User: The target is 8-oxo-dGTP diphosphatase: MVKQIKVVGAAIVDPKTGHILIGQRGPTQSLAGMWEFPGGKIEPGETEPEALMREIQEELNLSIEVNEAIDTASYQYDFGQVTMTVYYATLRGGELKRLEHAEIRWVSVEELADFNWAPVDIPIVNTIIKKHRE

The starting minibinder is: DEEVSEEDLERLEEELERLEEESKRRPERRRELIEEFFSFVKKRLEKLNEEGKKEYAKQVYLRVAAYSYKGDFGSDAEKEVGELYKEVNQ

Structure prediction before any mutation:
């Protein structure tokens, strides 16, 4: 039976620079060393923005304002089908702490294509780049 | 010297569901619960033939990876399953 995994992610924008926060998966995780937008699963009773605000606080010690959805992507991994909706989010506060990722980077939109993205994140990256150029 | 059965997979699902529920209810016990889960896995592996061991370890890996993807298990469970997977597939 193929597992269905629904998650949300955030493309967190620093309003001072326009840069986006991205995180690298750890060496012992599935998809080890690949890059992703931070986020997580939705708990019972949460909206997607509520899940994002909770996950970002837990993973990064940051406060965000969740903005519009960028895109929804799906990818079939060996461990399950992941369906992910990524939202633009604006950094509002907190002191960045790397609590769950192997590495964390603030990057410009022009740099996004240079990273080894997890497959499900790739369509989202492409949408961000396309919208930026328009 | 047994093969993997559908009952094995059902039991594996039940154990993972129990691990998730207990870990949420009692976060301080998460490491202990993970150790109990892998003890259950290892006991079953001992009774399987060589093909069964490879299949069962694969099913454990897939389920732990799905469960841990942007989820509650954290790196401890993924590290242990990764080691098991390597040993079985050598």

All structures and binding effects here are model predictions, so experiments might show something different.

How would you characterise the impact of swapping the binder's serine 75 to leucine on the bound state? Ser75, in helix 4, only grazes the target's Thr28.

Advisor: The predicted bound state is essentially unaltered. Leu75 rests against the target's Gln29, and binder Lys70 picks up target Gly39, but neither contact seems to add much. The starting design stays.

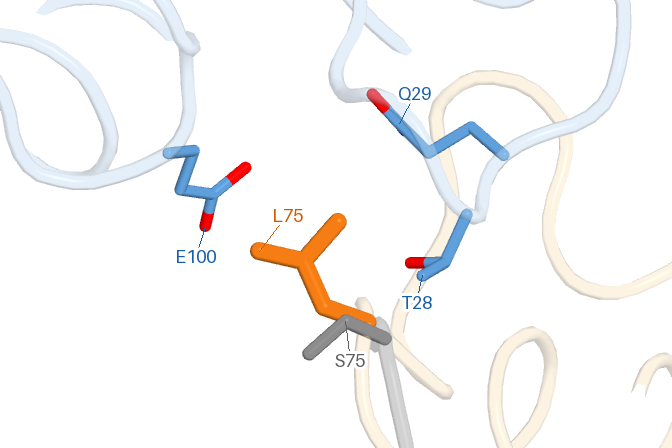
Serine 75 to leucine, with the old side chain gray, the new one orange, and target Thr28, Gln29 and Glu100 blue. Dashes in these pictures mark polar contacts in a single prediction; the description keeps to bonds found in a majority of the models.

User: Should tyrosine 69 to phenylalanine be avoided? This loop residue lies against the target's Val7, Arg25, Phe79 and Val82, with a backbone hydrogen bond to Lys41.

Advisor: Yes, predicted binding drops sharply. Phe69 keeps the packing and adds target Leu31, but loses the Lys41 bond. The missing hydroxyl may matter, though the contacts show no partner for it.

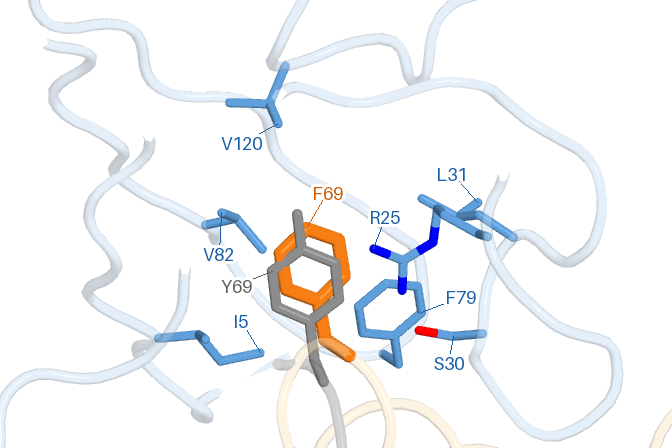
Tyrosine 69 to phenylalanine, with target Arg25, Leu31, Phe79 and Val82.

User: With glutamate 78 to tyrosine, is binding tightened or loosened? Glu78, in helix 4, touches the target's Gln29.

Advisor: Loosened, by the look of the prediction. Tyr78 spreads across target Thr28, Gln29 and Ser30, and binder Ala65 and Ser68 gain hydrogen bonds to Ser30. However, binder Ala66 and Tyr67 lose their backbone bonds to target Lys41, probably a poor exchange.

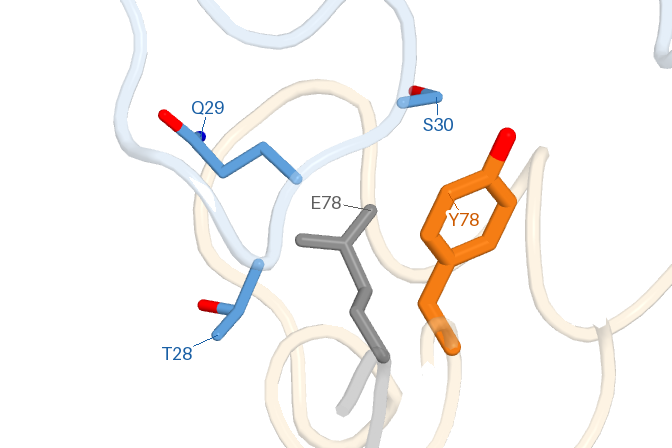
Glutamate 78 to tyrosine, with target Thr28, Gln29 and Ser30.

User: I'm planning to swap alanine 65 to arginine in helix 3, where it touches the target's Phe79. What happens to binding?

Advisor: Predicted binding increases, making this mutant the best design so far. Arg65 keeps the Phe79 contact and adds a salt bridge to target Asp78 and a hydrogen bond to Ser30. Its long, positive side chain likely helps by reaching polar partners that alanine cannot.

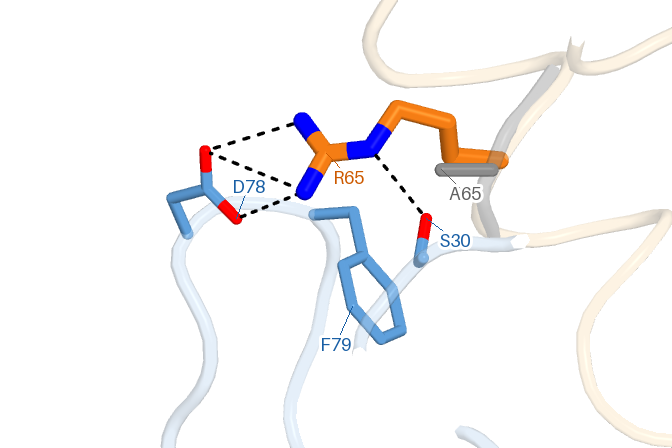
Alanine 65 to arginine, with target Ser30, Asp78 and Phe79.

User: With Arg65 carried forward, how does tyrosine 69 to leucine affect the bound state? The ring still meets target Val7, Arg25, Phe79 and Val82.

Advisor: The modelled bound state is strongly destabilised. No reliable pose emerges, perhaps because leucine lacks the reach and flat face that suit this largely hydrophobic patch.

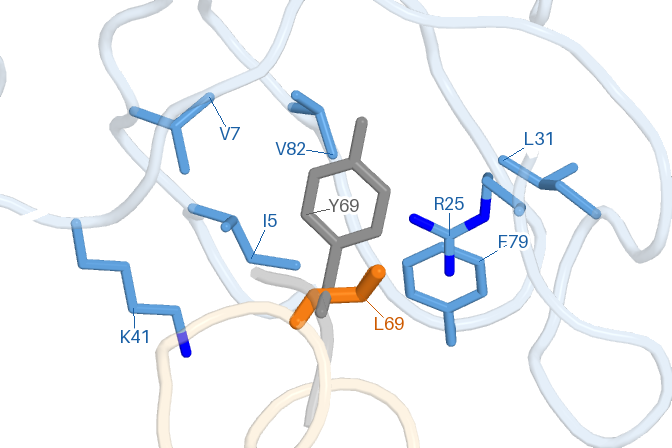
Tyrosine 69 to leucine, overlaid on the earlier pose, with target Val7, Arg25, Phe79 and Val82.

User: Should serine 23 to isoleucine be avoided? Ser23, in helix 1, has no consistent target contact.

Advisor: No, it boosts predicted binding, and Ile23 joins Arg65 in the best design so far. It has no consistent target contact either, so the interface doesn't explain the gain. Isoleucine might stabilise the binder's own fold.

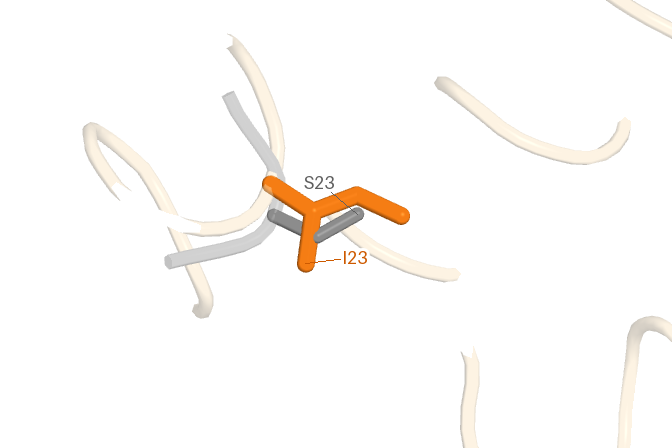
Serine 23 to isoleucine, with no target residue near enough to draw.

User: With alanine 66 to valine, is binding tightened or loosened? Ala66, in helix 3, sits against target Lys3 and Phe79, and its backbone bonds to Lys41.

Advisor: Greatly loosened, going by the prediction. The mutant can't be placed with confidence. A branched side chain may crowd this spot, and valine also suits helices less well than alanine.

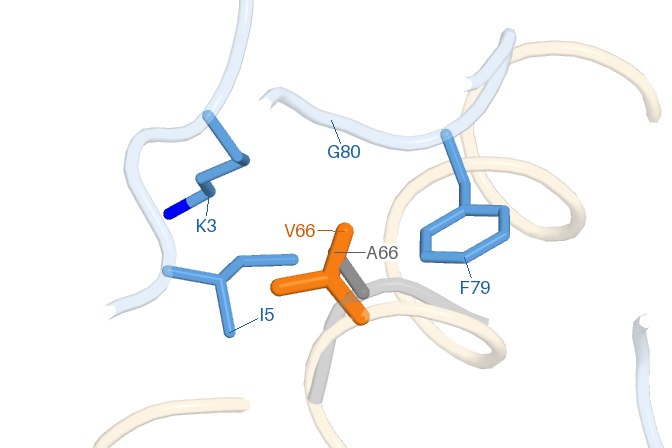
Alanine 66 to valine, overlaid on the earlier pose, with target Lys3, Ile5, Phe79 and Gly80.

User: I'm planning tyrosine 69 to threonine together with glutamate 78 to leucine. Tyr69 covers the target's Val7 and Phe79 patch, while Glu78 touches Gln29 and now hydrogen-bonds to the side chain and backbone of target Ser30. What happens?

Advisor: Computed binding decreases steeply, leaving no dependable pose. Losing either the ring or the carboxylate could be responsible, and this mutant can't separate them.

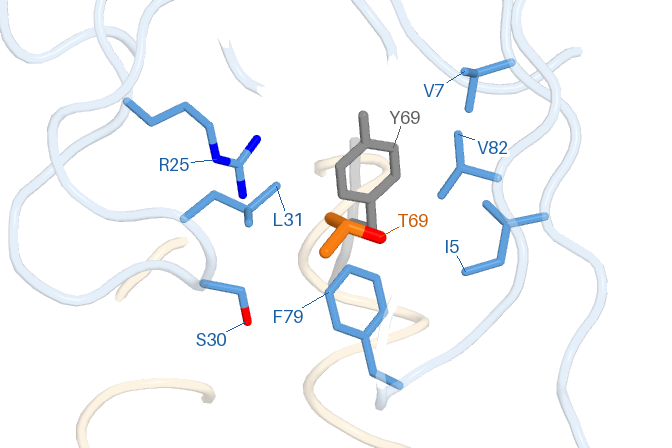
Tyrosine 69 to threonine, overlaid on the earlier pose, with target Val7, Arg25, Phe79 and Val82.

User: How would you characterise glutamate 78 to alanine alone, given those contacts with target Gln29 and Ser30?

Advisor: The predicted bound state is greatly destabilised. Ala78 has no lasting target contact, binder Ala66 and Tyr67 lose their bonds to target Lys41, and Arg65 bonds to target Ser30 through its backbone instead. Binder Glu20 gains a salt bridge to Lys41 and Tyr67 meets target Lys3, apparently without compensating. The glutamate probably helps seat the binder.

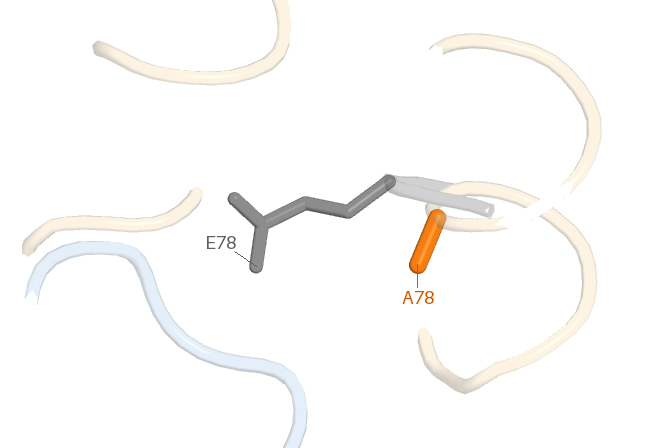
Glutamate 78 to alanine, with the old binder overlaid on the new pose and no target residue near enough to draw.

User: Should glycine 71 to lysine plus glutamate 78 to isoleucine be avoided? Gly71, in the loop, brushes target Lys41, while Glu78 holds target Gln29 and Ser30.

Advisor: Yes, expected binding drops heavily, and the pose is uncertain. An isoleucine side chain can't hydrogen-bond to Ser30, while lysine could strain the loop or repel Lys41. Either swap may contribute.

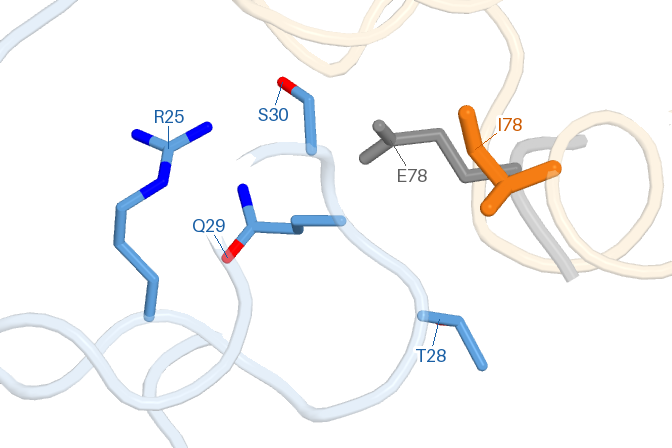
Glutamate 78 to isoleucine, with target Arg25, Thr28, Gln29 and Ser30.

User: With lysine 24 to arginine and aspartate 72 to serine, is binding tightened or loosened? Lys24, in helix 1, touches and salt-bridges target Glu43, while the loop's Asp72 lies near that same acid.

Advisor: Tightened, by the look of the model, so both swaps enter the best design so far. Arg24 lies against target Glu43 and Pro44 without the salt bridge, Ser72 makes no regular contact, and binder Glu20 gains a salt bridge to target Lys41. Broader packing and relief of charge repulsion are both plausible, but neither swap is isolated.

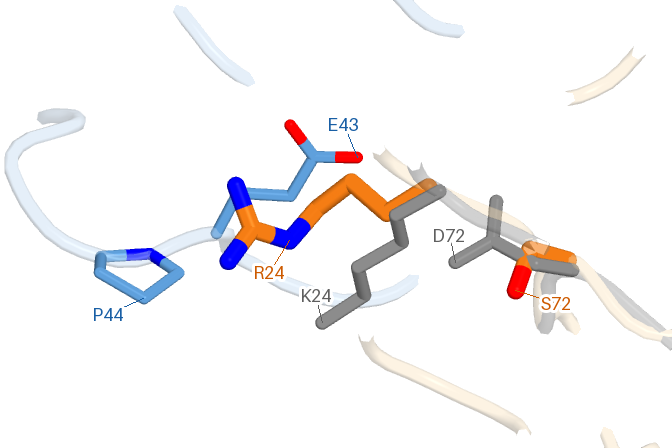
Lysine 24 to arginine and aspartate 72 to serine, with target Glu43 and Pro44.

User: I'm planning leucine 62 to tyrosine with tyrosine 69 to methionine. Leu62, in helix 3, touches target Asp78 and Phe79, and Tyr69 occupies its usual patch. What happens to binding?

Advisor: Predicted binding decreases greatly, with no convincing pose. Tyr62 may be too bulky, or flexible methionine may replace the ring poorly, or both.

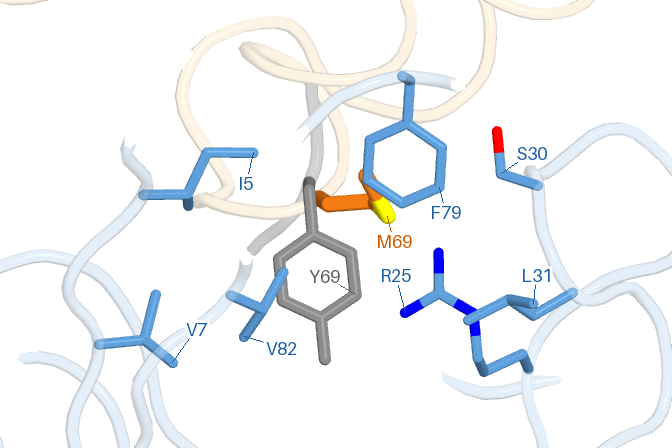
Tyrosine 69 to methionine, overlaid on the earlier pose, with target Val7, Arg25, Phe79 and Val82.

User: What is the impact of tyrosine 69 to isoleucine, where the ring meets target Val7, Arg25, Phe79 and Val82?

Advisor: The computed bound state is severely destabilised, and no clear placement emerges. As with leucine, hydrophobicity alone seems insufficient.

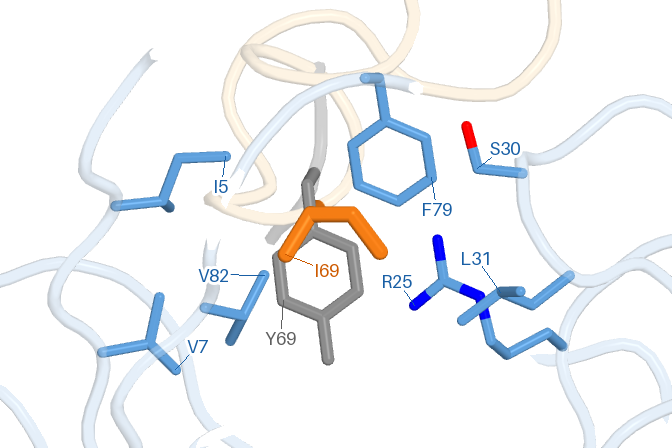
Tyrosine 69 to isoleucine, with target Val7, Arg25, Phe79 and Val82.

User: Should lysine 70 to glutamate be avoided? This loop residue touches the target's Val7 and Gly40, salt-bridges Glu36, and hydrogen-bonds to the backbones of Phe37 and Lys41.

Advisor: Yes, modelled binding drops steeply. Glu70 touches only target Ile5. Binder Tyr69 gains target Ile5 and Leu31, but Arg24, Arg65 and Ala66 lose their respective links to target Glu43, Ser30 and Lys41. Reversing the charge likely turns attraction to Glu36 into repulsion.

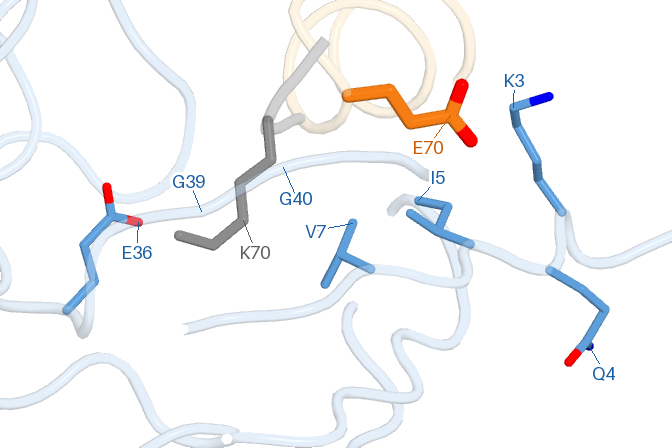
Lysine 70 to glutamate, with target Ile5, Val7, Glu36 and Gly40.

User: With tyrosine 67 to glutamine, is binding tightened or loosened? Tyr67, in helix 3, leans on and hydrogen-bonds to target Lys3, and its backbone bonds to Lys41.

Advisor: Much loosened, according to the prediction. Gln67 keeps only the backbone bond, and binder Glu20 and Arg65 lose their links to target Lys41 and Ser30. The ring probably supports Lys3 and steadies the wider interface.

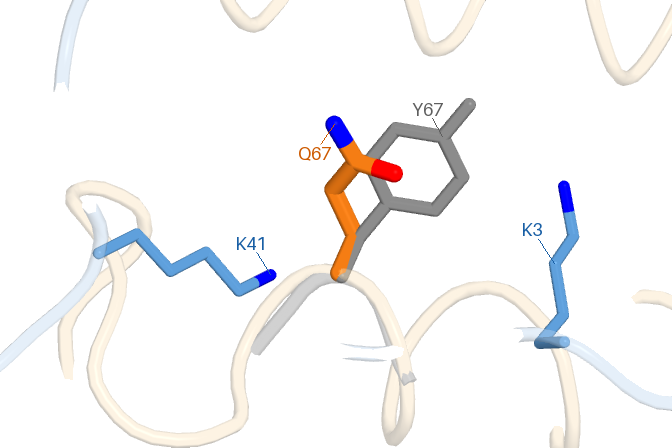
Tyrosine 67 to glutamine, with target Lys3 and Lys41.

User: I'm planning arginine 65 to valine. Arg65 engages target Ser30, Asp78 and Phe79. What happens to binding?

Advisor: Predicted binding decreases sharply. Val65 retains only Phe79, while binder Ser75 gains packing and a hydrogen bond with target Glu100. Losing arginine's polar bonds likely hurts, and valine's branching may also unsettle the helix.

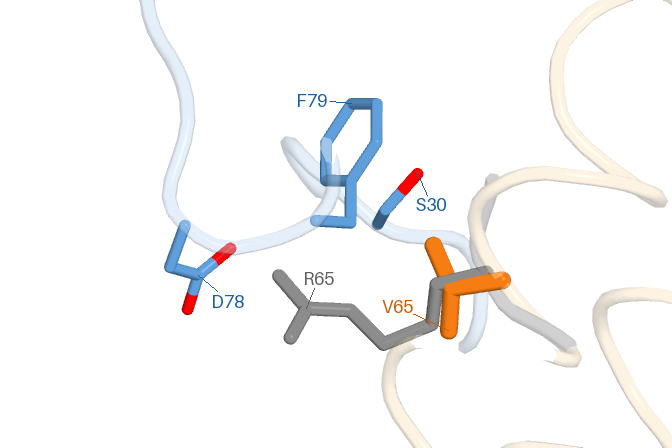
Arginine 65 to valine, with target Ser30, Asp78 and Phe79.

User: Which design is best overall?

Advisor: It combines serine 23 to isoleucine, lysine 24 to arginine, alanine 65 to arginine and aspartate 72 to serine. It is predicted to bind far better than the start, with a confidently modelled interface.

Its sequence is: DEEVSEEDLERLEEELERLEEEIRRRPERRRELIEEFFSFVKKRLEKLNEEGKKEYAKQVYLRVRAYSYKGSFGSDAEKEVGELYKEVNQ

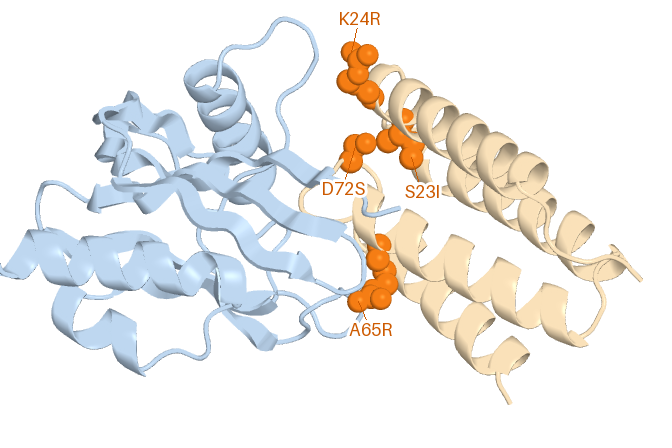
The final complex, with the target pale blue, the binder pale orange, and side chains changed from the start as orange spheres.

User: What does this target want from a binder?

Advisor: The predictions favor two loop anchors: Tyr69 against the target's Val7, Arg25, Phe79 and Val82, and positive Lys70 facing its Glu36. In helix 3, they favor long, positive Arg65 reaching target Asp78 and Ser30, small Ala66 beside target Phe79, and aromatic Tyr67 against target Lys3. In helix 4, they favor Glu78, whose carboxylate can hydrogen-bond to target Ser30. The binder also appears to benefit from Ile23, which lacks regular target contacts, and from Arg24 paired with Ser72 near target Glu43.

They argue against replacing Tyr69, even with phenylalanine, and against an acid at binder position 70, valine at 65 or 66, glutamine at 67, or giving up the glutamate at 78. Extra contacts elsewhere are not predicted to make up for disturbing these anchors.